# Designing a minibinder against an acyl-ACP thioesterase

The target is an acyl-ACP thioesterase from Myroides.

Target sequence: MPISPNFTSIFTQSFDVDYFDCDINAQLKTVDLCKMIQMASSNHAVLGGISFWDLQEANQSWVVYKFRVEIDKMPKWQDRIEVSTWIETLDGIRSVRNFEVHCNGELVASASSMWVIMNTVRRRPEMMAIPHDHFTKHGDKKSIKGEFTTFQKKPETTHLITDKVKYSDLDMVNHVTNIKYLEWVINALKASETAPNDISVVDMHFNKELRFNQEYSIEQCVANNNHFVIKSNEGDLNFQCVIE

Starting binder sequence: MDLDFLDDEKEKYIDRFDAAVREFEEGKISIEEVIERLREIKDEVESTFDDEEFKEFFRDQVSDILRKILRKLEQ

In silico complex, binder last:
Amino acid sequence: MPISPNFTSIFTQSFDVDYFDCDINAQLKTVDLCKMIQMASSNHAVLGGISFWDLQEANQSWVVYKFRVEIDKMPKWQDRIEVSTWIETLDGIRSVRNFEVHCNGELVASASSMWVIMNTVRRRPEMMAIPHDHFTKHGDKKSIKGEFTTFQKKPETTHLITDKVKYSDLDMVNHVTNIKYLEWVINALKASETAPNDISVVDMHFNKELRFNQEYSIEQCVANNNHFVIKSNEGDLNFQCVIE
Amino acid sequence: MDLDFLDDEKEKYIDRFDAAVREFEEGKISIEEVIERLREIKDEVESTFDDEEFKEFFRDQVSDILRKILRKLEQ
């Protein structure tokens, strides 16, 4: 397993906030901030030899379980941001990666992602089978201020929209791209009268994967109107999120 | 990928498992202590849940981590 000579235990990647990344207010779209964070995560894993492709040789796959982003100040068109990322834990059943986002030297957002390693033959979570001792585990270096949300198992909901998984929702390994679930919820919310003007927190829980052409519904929780779920036409609860 | 068999109560036991492993890897507890904690958590899972799939999963995870710990000591 080759480790890049450019590998560092704390990795920083710069991004330009370009025209196509911005909303009608010239602010970075929430979905594109999440995409940049995930890109930094993926690139760090590649440099450290624990990428999605490295794990496949051991019959393993990365599966995102939770992803929380806290936004203090959304970057704007023509800003340059730096995403810094490091491993908090990697030795257990669940792995945690943390992120800080700086713009002009100011901390503007923080994130944490929780991942599970899935055995692709047994289709069950397991611990990483490939070496990762070269990743320093920064167990005391937290980034987010809050915690991952505890969601109701079977929430009472109201329906917002029914749609289905499109070809353009799929990533290069034939899975729904992780940020698409959030994008669908944000689109449904903006189509309703309850959309918030600014988003300060997104918290995403990924329960079960949707497939190409599968029908799904986006629903709003009655008990907490900033909580949303995506259900399949088969009755599965595929995704839950908070948008504040 | 299907993580839907985990719920809030099961996650508490996964939290304790991961914490025990982390403390051992950080040198905060001995090998004897981590083995004892993992066995205690496993026994609580066995007595707490009727879900045979989760119990089997948890037994497998404890067995796998103990095997990995023993391999580290042989290095």
């Amino acid at each position: 397993m080759p480790i890049s000579p450019n590998f560092t235990s704390i990795f920083t990647q710069s991004f330009d906030v370009d025209y196509f990344d911005c909303d009608i207010n010239a602010q970075l779209k929430t979905v594109d901030l999440c995409k940049m964070i995930q890109m930094a995560s993926s690139n760090h894993a590649v440099l450290g030899g624990i990428s999605f492709w490295d794990l496949q040789e051991a019959n393993q796959s990365w599966v995102v379980y939770k992803f929380r982003v806290e936004i203090d100040k959304m970057p704007k068109w023509q800003d340059r941001i730096e995403v810094s990322t490091w491993i908090e834990t990697l030795d257990g059943i669940r792995s945690v990666r943390n992120f800080e986002v700086h713009c002009n030297g100011e901390l503007v957002a923080s994130a944490s992602s929780m991942w599970v390693i899935m055995n692709t033959v047994r289709r069950r979570p397991e611990m990483m089978a490939i070496p990762h001792d070269h990743f320093t585990k920064h167990g005391d270096k937290k980034s987010i201020k809050g915690e991952f949300t505890t969601f109701q198992k079977k929430p009472e909901t109201t329906h917002l929209i029914t749609d289905k998984v499109k070809y353009s929702d799929l990533d290069m390994v034939n899975h729904v791209t992780n940020i698409k679930y959030l994008e669908w919820v944000i689109n449904a919310l903006k189509a309703s009268e309850t959309a918030p003007n600014d988003i300060s927190v997104v918290d995403m829980h990924f329960n079960k994967e949707l497939r190409f052409n599968q029908e799904y519904s986006i629903e709003q929780c009655v008990a907490n109107n900033n909580h949303f779920v995506i259900k399949s036409n088969e009755g599965d609860l595929n995704f839950q999120c908070v948008i504040e | 990928m299907d993580l839907d068999f985990l719920d809030d109560e099961k996650e508490k036991y996964i939290d304790r498992f991961d914490a025990a492993v982390r403390e051992f890897e950080e040198g905060k507890i001995s090998i004897e202590e981590v083995i004892e904690r993992l066995r205690e958590i496993k026994d609580e899972v066995e007595s707490t849940f009727d879900d045979e799939e989760f119990k089997e999963f948890f037994r497998d995870q404890v067995s796998d981590i103990l095997r990995k710990i023993l391999r580290k000591l042989e290095q």

All structures and binding effects here are computed, not measured.

## 1. Positions 3 and 11

Changing L to R at position 3 and E to R at position 11 makes the predicted binding far worse. No reliable pose emerges. Originally, the binder's loop residue L3 rests against target Y65 and V116, while E11, in helix 1, hydrogen-bonds to Y65 and pairs with K66. Either arginine could be responsible. The starting design remains the parent sequence, the best so far and the basis for the next change.

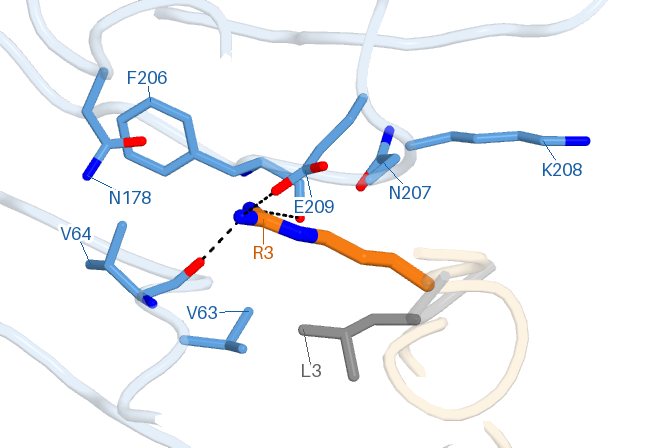
L to R at binder position 3 near target V63, V64 and N207, with the old side chain gray, the new one orange and target residues blue. Only one of the repeated predictions is pictured each time, with dashes for its possible hydrogen bonds; the text counts only contacts that most of the models share.

## 2. Position 4

With D to S at position 4, modelled binding comes out stronger than for the parent sequence. The binder's D4 sits near the similarly charged target D236. Serine removes that likely repulsion, and its backbone hydrogen-bonds to the backbone of target N207. S4 is carried forward.

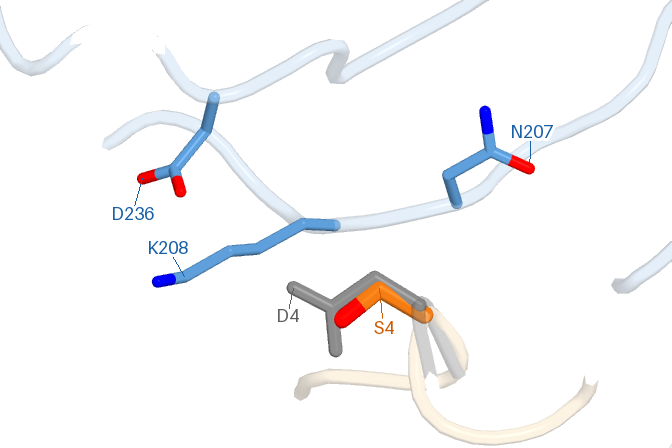
D to S at position 4, with target N207, K208 and D236.

## 3. Positions 2 and 68

The binder is changed by D to H at position 2 and K to Y at position 68, and predicted binding suffers. H2 still touches target K208 but lacks aspartate's salt bridge, and the binder's M1 loses its hold on target E209. In helix 3, Y68 meets target M127, whereas lysine only grazed H132. A loosened N-terminus is a plausible cause, though neither change is isolated. Both are dropped.

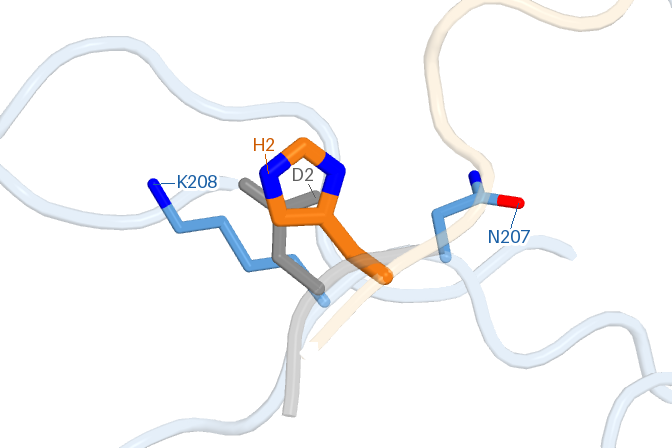
D to H at position 2, with target N207 and K208.

## 4. Position 1

M to F at position 1 leaves computed binding about level with the parent sequence. The ring keeps methionine's contacts with target V63, M118 and E209 and adds S61, R123 and H175. Meanwhile, the binder's F17 and D18 lose contacts with target I93, which may offset the gain. M1 stays.

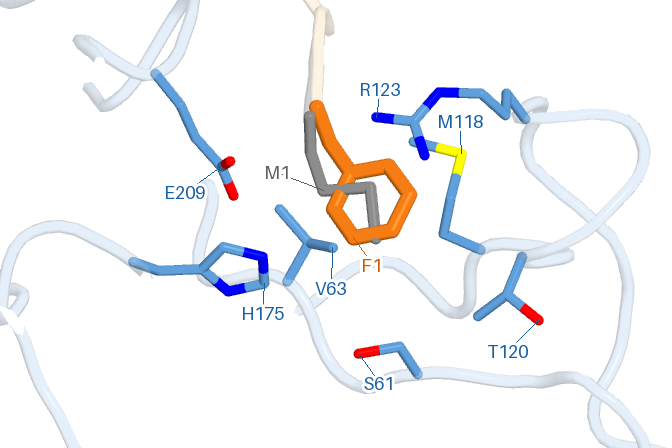
M to F at position 1, with target S61, V63, M118, R123 and H175.

## 5. Position 22

R to S at position 22 probably leaves the binder holding the target about as tightly, by prediction. Arginine, in helix 1, lies against target T89, which serine hardly reaches. That contact appears dispensable. The parent sequence stands.

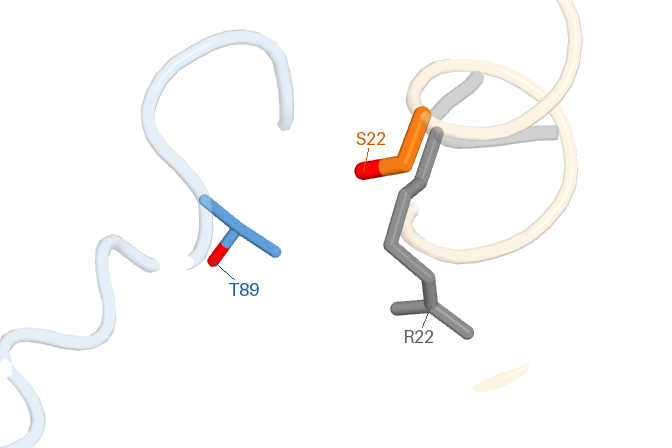
R to S at position 22, with target T89.

## 6. Position 22

Changing R to F at position 22 makes no real difference to predicted binding. The ring touches target G139 instead of T89. Charged, small and aromatic residues all fare alike, suggesting that this position contributes little. R22 stays.

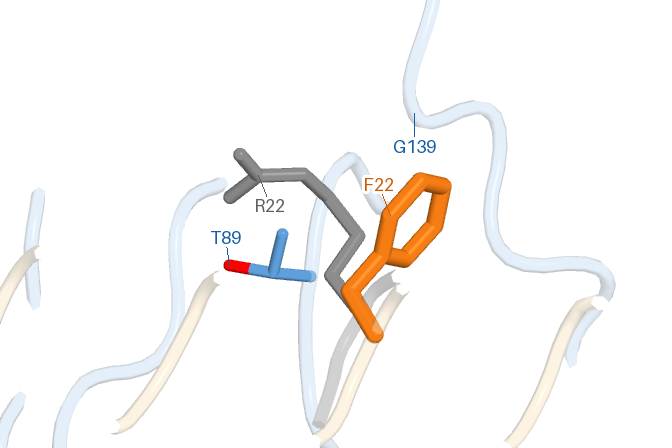
R to F at position 22, with target T89 and G139.

## 7. Position 3

With L to Q at position 3, modelled binding comes out far weaker, and no dependable pose is found. The binder's leucine nestles among target V63, Y65, V116 and M118, a hydrophobic patch on the strands. Glutamine is similar in size, but burying its polar amide there would probably cost hydrogen bonds to water. L3 is kept.

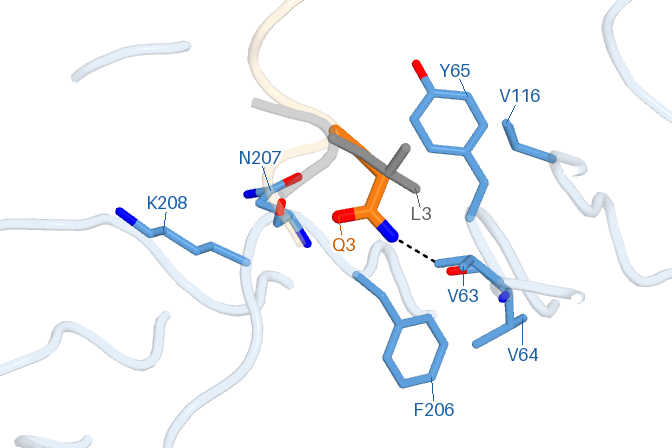
L to Q at position 3, with target V63, Y65 and V116.

## 8. Position 5

The binder is changed by F to L at position 5, with no net effect on predicted binding. Phenylalanine leans on target P125, while leucine only brushes R124 and P125. The binder's S4 loses its backbone bond to target N207 as L6 gains one to Y65, perhaps an even exchange. F5 stays.

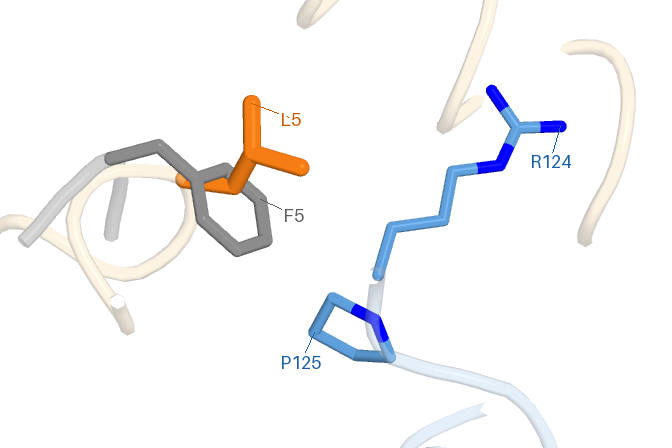
F to L at position 5, with target R124 and P125.

## 9. Positions 1 and 11

M to F at position 1 with E to W at position 11 raises computed binding above the parent sequence. F1 makes the broader contacts seen in design 4. W11 gives up glutamate's salt bridges to target K66 and R94, but still hydrogen-bonds to Y65 and now lies against I93, R94 and V116 too. The binder's D8 takes over the pairing with K66.

Since F1 alone was neutral, tryptophan's large nonpolar surface is the likelier source of the gain, although it may depend on F1. Both changes are carried forward.

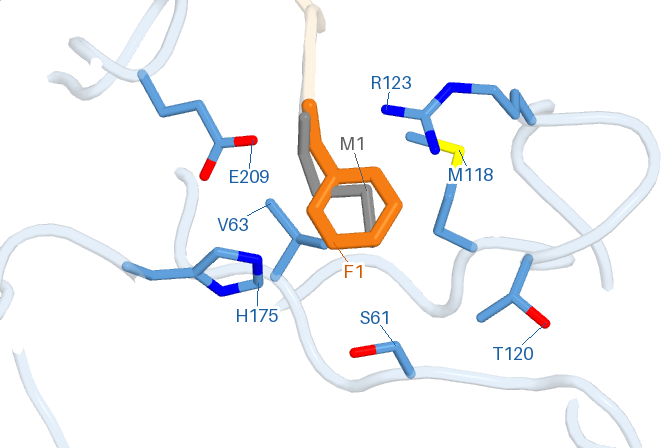
M to F at position 1, with target V63, M118, R123, H175 and E209.

## 10. Position 3

L to R at position 3 is predicted to leave the binder holding the target far less tightly. Arginine keeps the backbone bond to target N207 and adds hydrogen bonds to the backbones of V64 and F206, but loses leucine's contact with V116 and M118. As with glutamine, a polar group seems a poor substitute on this hydrophobic patch, even when it finds partners. L3 is kept.

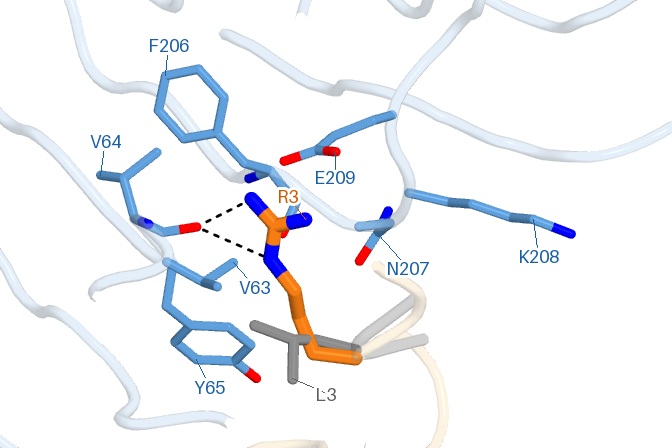
L to R at position 3, with target V63, V64, Y65 and F206.

## 11. Position 57

Changing F to Y at position 57 makes the predicted binding no different. Both rings, projecting from helix 3, rest on target R124 and P125. Tyrosine adds a hydrogen bond to the P125 backbone, which may merely replace one to water. The parent sequence stands.

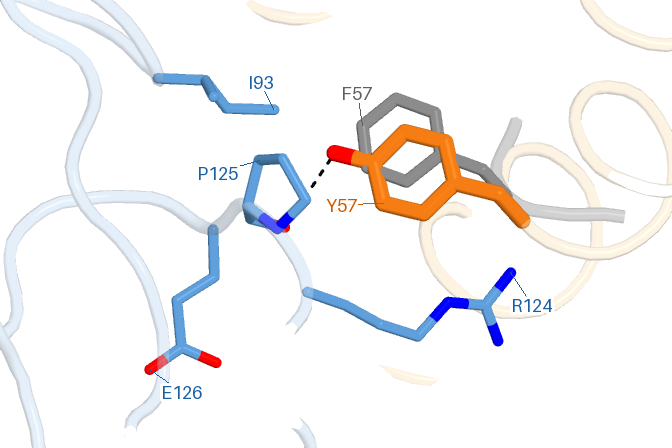
F to Y at position 57, with target R124 and P125.

## 12. Positions 1 and 57

With F to A at position 1 and F to P at position 57, modelled binding comes out far weaker. A1 keeps the backbone bonds to target E209 but otherwise touches only V63. P57 retains target R124 and loses P125, and proline, lacking a backbone NH, may also distort helix 3. The two effects cannot be separated here, and both changes are dropped.

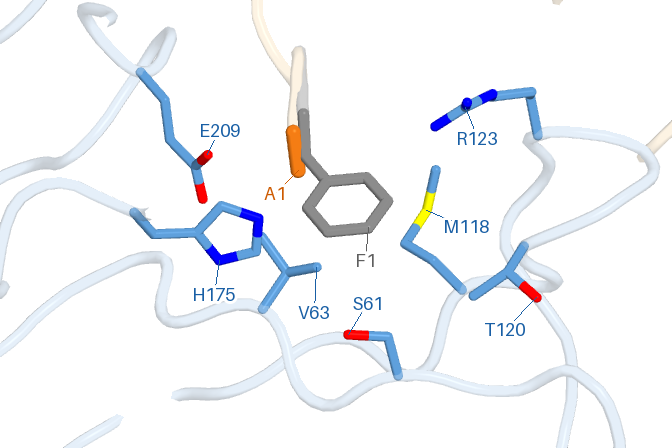
F to A at position 1, with target V63, M118 and E209.

## 13. Position 57

The binder is changed by F to D at position 57, and predicted binding falls sharply. No trustworthy pose remains. Aspartate might seem a natural partner for target R124, but it cannot cover R124 and P125 as a ring does. Broad packing apparently matters more here than complementary charge. F57 stays.

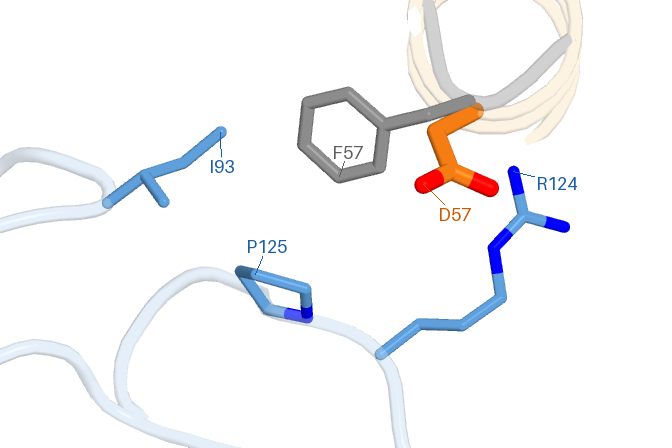
F to D at position 57, laid onto the earlier design's pose, with target I93, R124 and P125.

## 14. Position 1

F to K at position 1 leaves computed binding essentially flat. Lysine touches only target V63 and E209, yet preserves the backbone bonds to E209. Methionine, phenylalanine and lysine are all tolerated, so the backbone may matter more than the side chain. This also makes proline the likelier culprit in design 12. F1 stays.

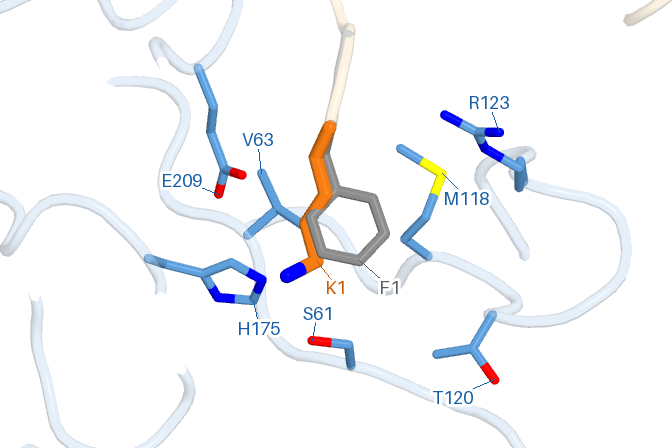
F to K at position 1, with target V63, M118 and E209.

## 15. Position 17

F to Q at position 17 is expected to leave the binder holding the target just as tightly. Phenylalanine, in helix 1, touches target M127, whereas glutamine has no lasting partner. The binder's I65 now meets M127 and may compensate. F17 stays.

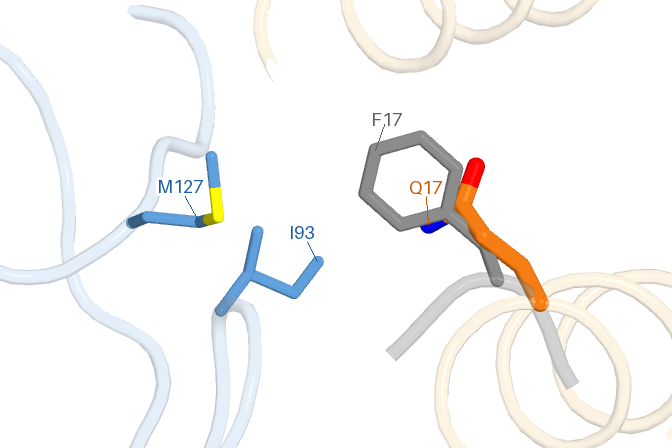
F to Q at position 17, with target I93 and M127.

## 16. Positions 6 and 7

Changing L to Y at position 6 and D to R at position 7 makes the predicted binding far worse. Y6 rests on target P125 and loses leucine's backbone bond to Y65. R7 sets a positive charge beside target K153, where aspartate formed a salt bridge. The binder's L3 also slips off target M118. Either change could be disturbing the loop, and both are dropped.

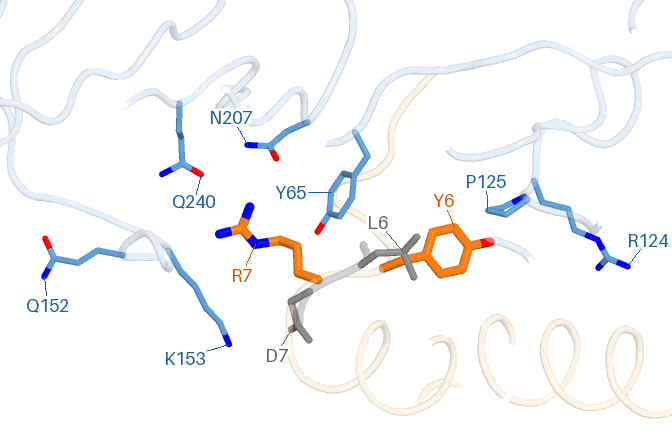
L to Y at position 6 and D to R at position 7, with target Y65, P125 and K153.

## 17. Positions 18 and 57

With D to S at position 18 and F to Y at position 57, modelled binding comes out stronger than for the parent sequence. In helix 1, D18 touches target G92 and hydrogen-bonds to the I93 backbone, while S18 fits against D91, I93 and M127. Y57 again bonds to the backbone of target P125.

Tyrosine alone was neutral in design 11, which points to serine or to the combination. A small, uncharged residue plausibly sits more easily beside the acidic D91. Both changes are carried forward.

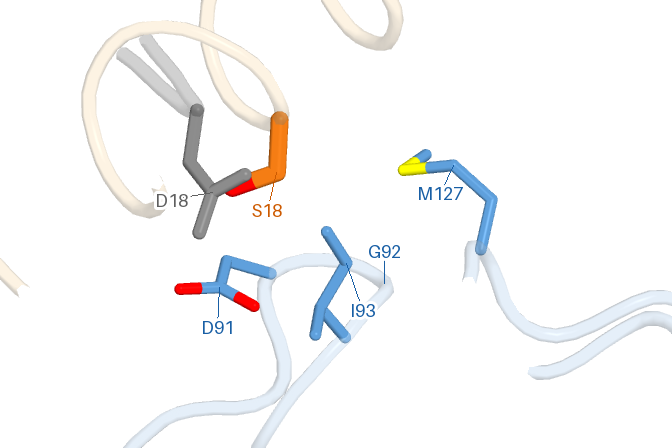
D to S at position 18, with target D91, G92, I93 and M127.

## 18. Position 7

The binder is changed by D to N at position 7, with no net effect on predicted binding. Asparagine loses the salt bridge to target K153 and only grazes Y65. That pairing seems optional, so its loss alone is unlikely to explain design 16. D7 stays.

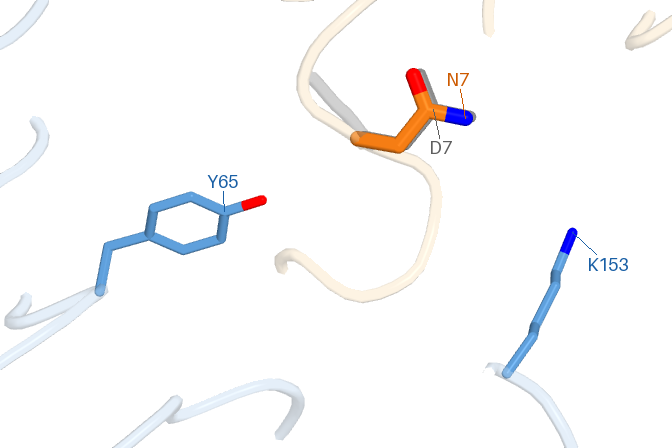
D to N at position 7, with target Y65 and K153.

## What the predictions favor

The best binder overall is design 17, predicted to bind far better than the start, with a confidently modelled interface. It carries F1, S4, W11, S18 and Y57.

Final binder sequence: FDLSFLDDEKWKYIDRFSAAVREFEEGKISIEEVIERLREIKDEVESTFDDEEFKEYFRDQVSDILRKILRKLEQ

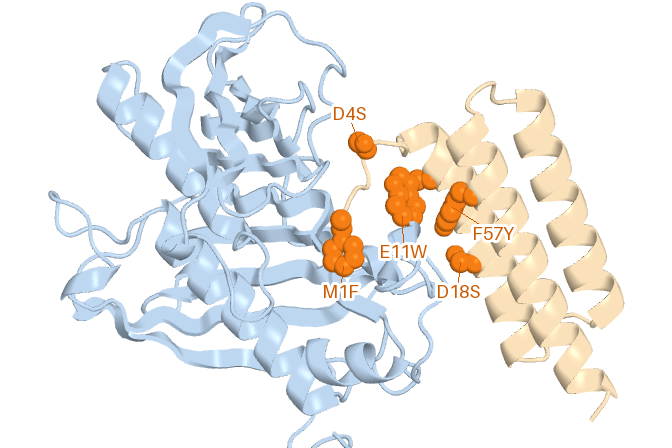
The final complex, with the target pale blue, the binder pale orange and side chains that differ from the start as orange spheres.

The predictions favor an N-terminal binder loop whose backbone hydrogen-bonds to target N207 and E209, with hydrophobic L3 against Y65, V116 and M118. They favor tryptophan at position 11, tested alongside F1, to span target Y65, I93, R94 and V116. Position 57 needs an aromatic ring, F or Y, over target R124 and P125. Small, neutral serine is preferred to aspartate at position 4, near target D236, and probably at position 18, near D91. Binder positions 1, 5, 7, 17 and 22 each tolerate some substitution.

The clearest things to avoid are polar or charged side chains at position 3 and aspartate at position 57. Proline at 57, arginine at 11, and the pairs H2 with Y68 and Y6 with R7 also deserve caution, though the evidence against them comes only from combined changes.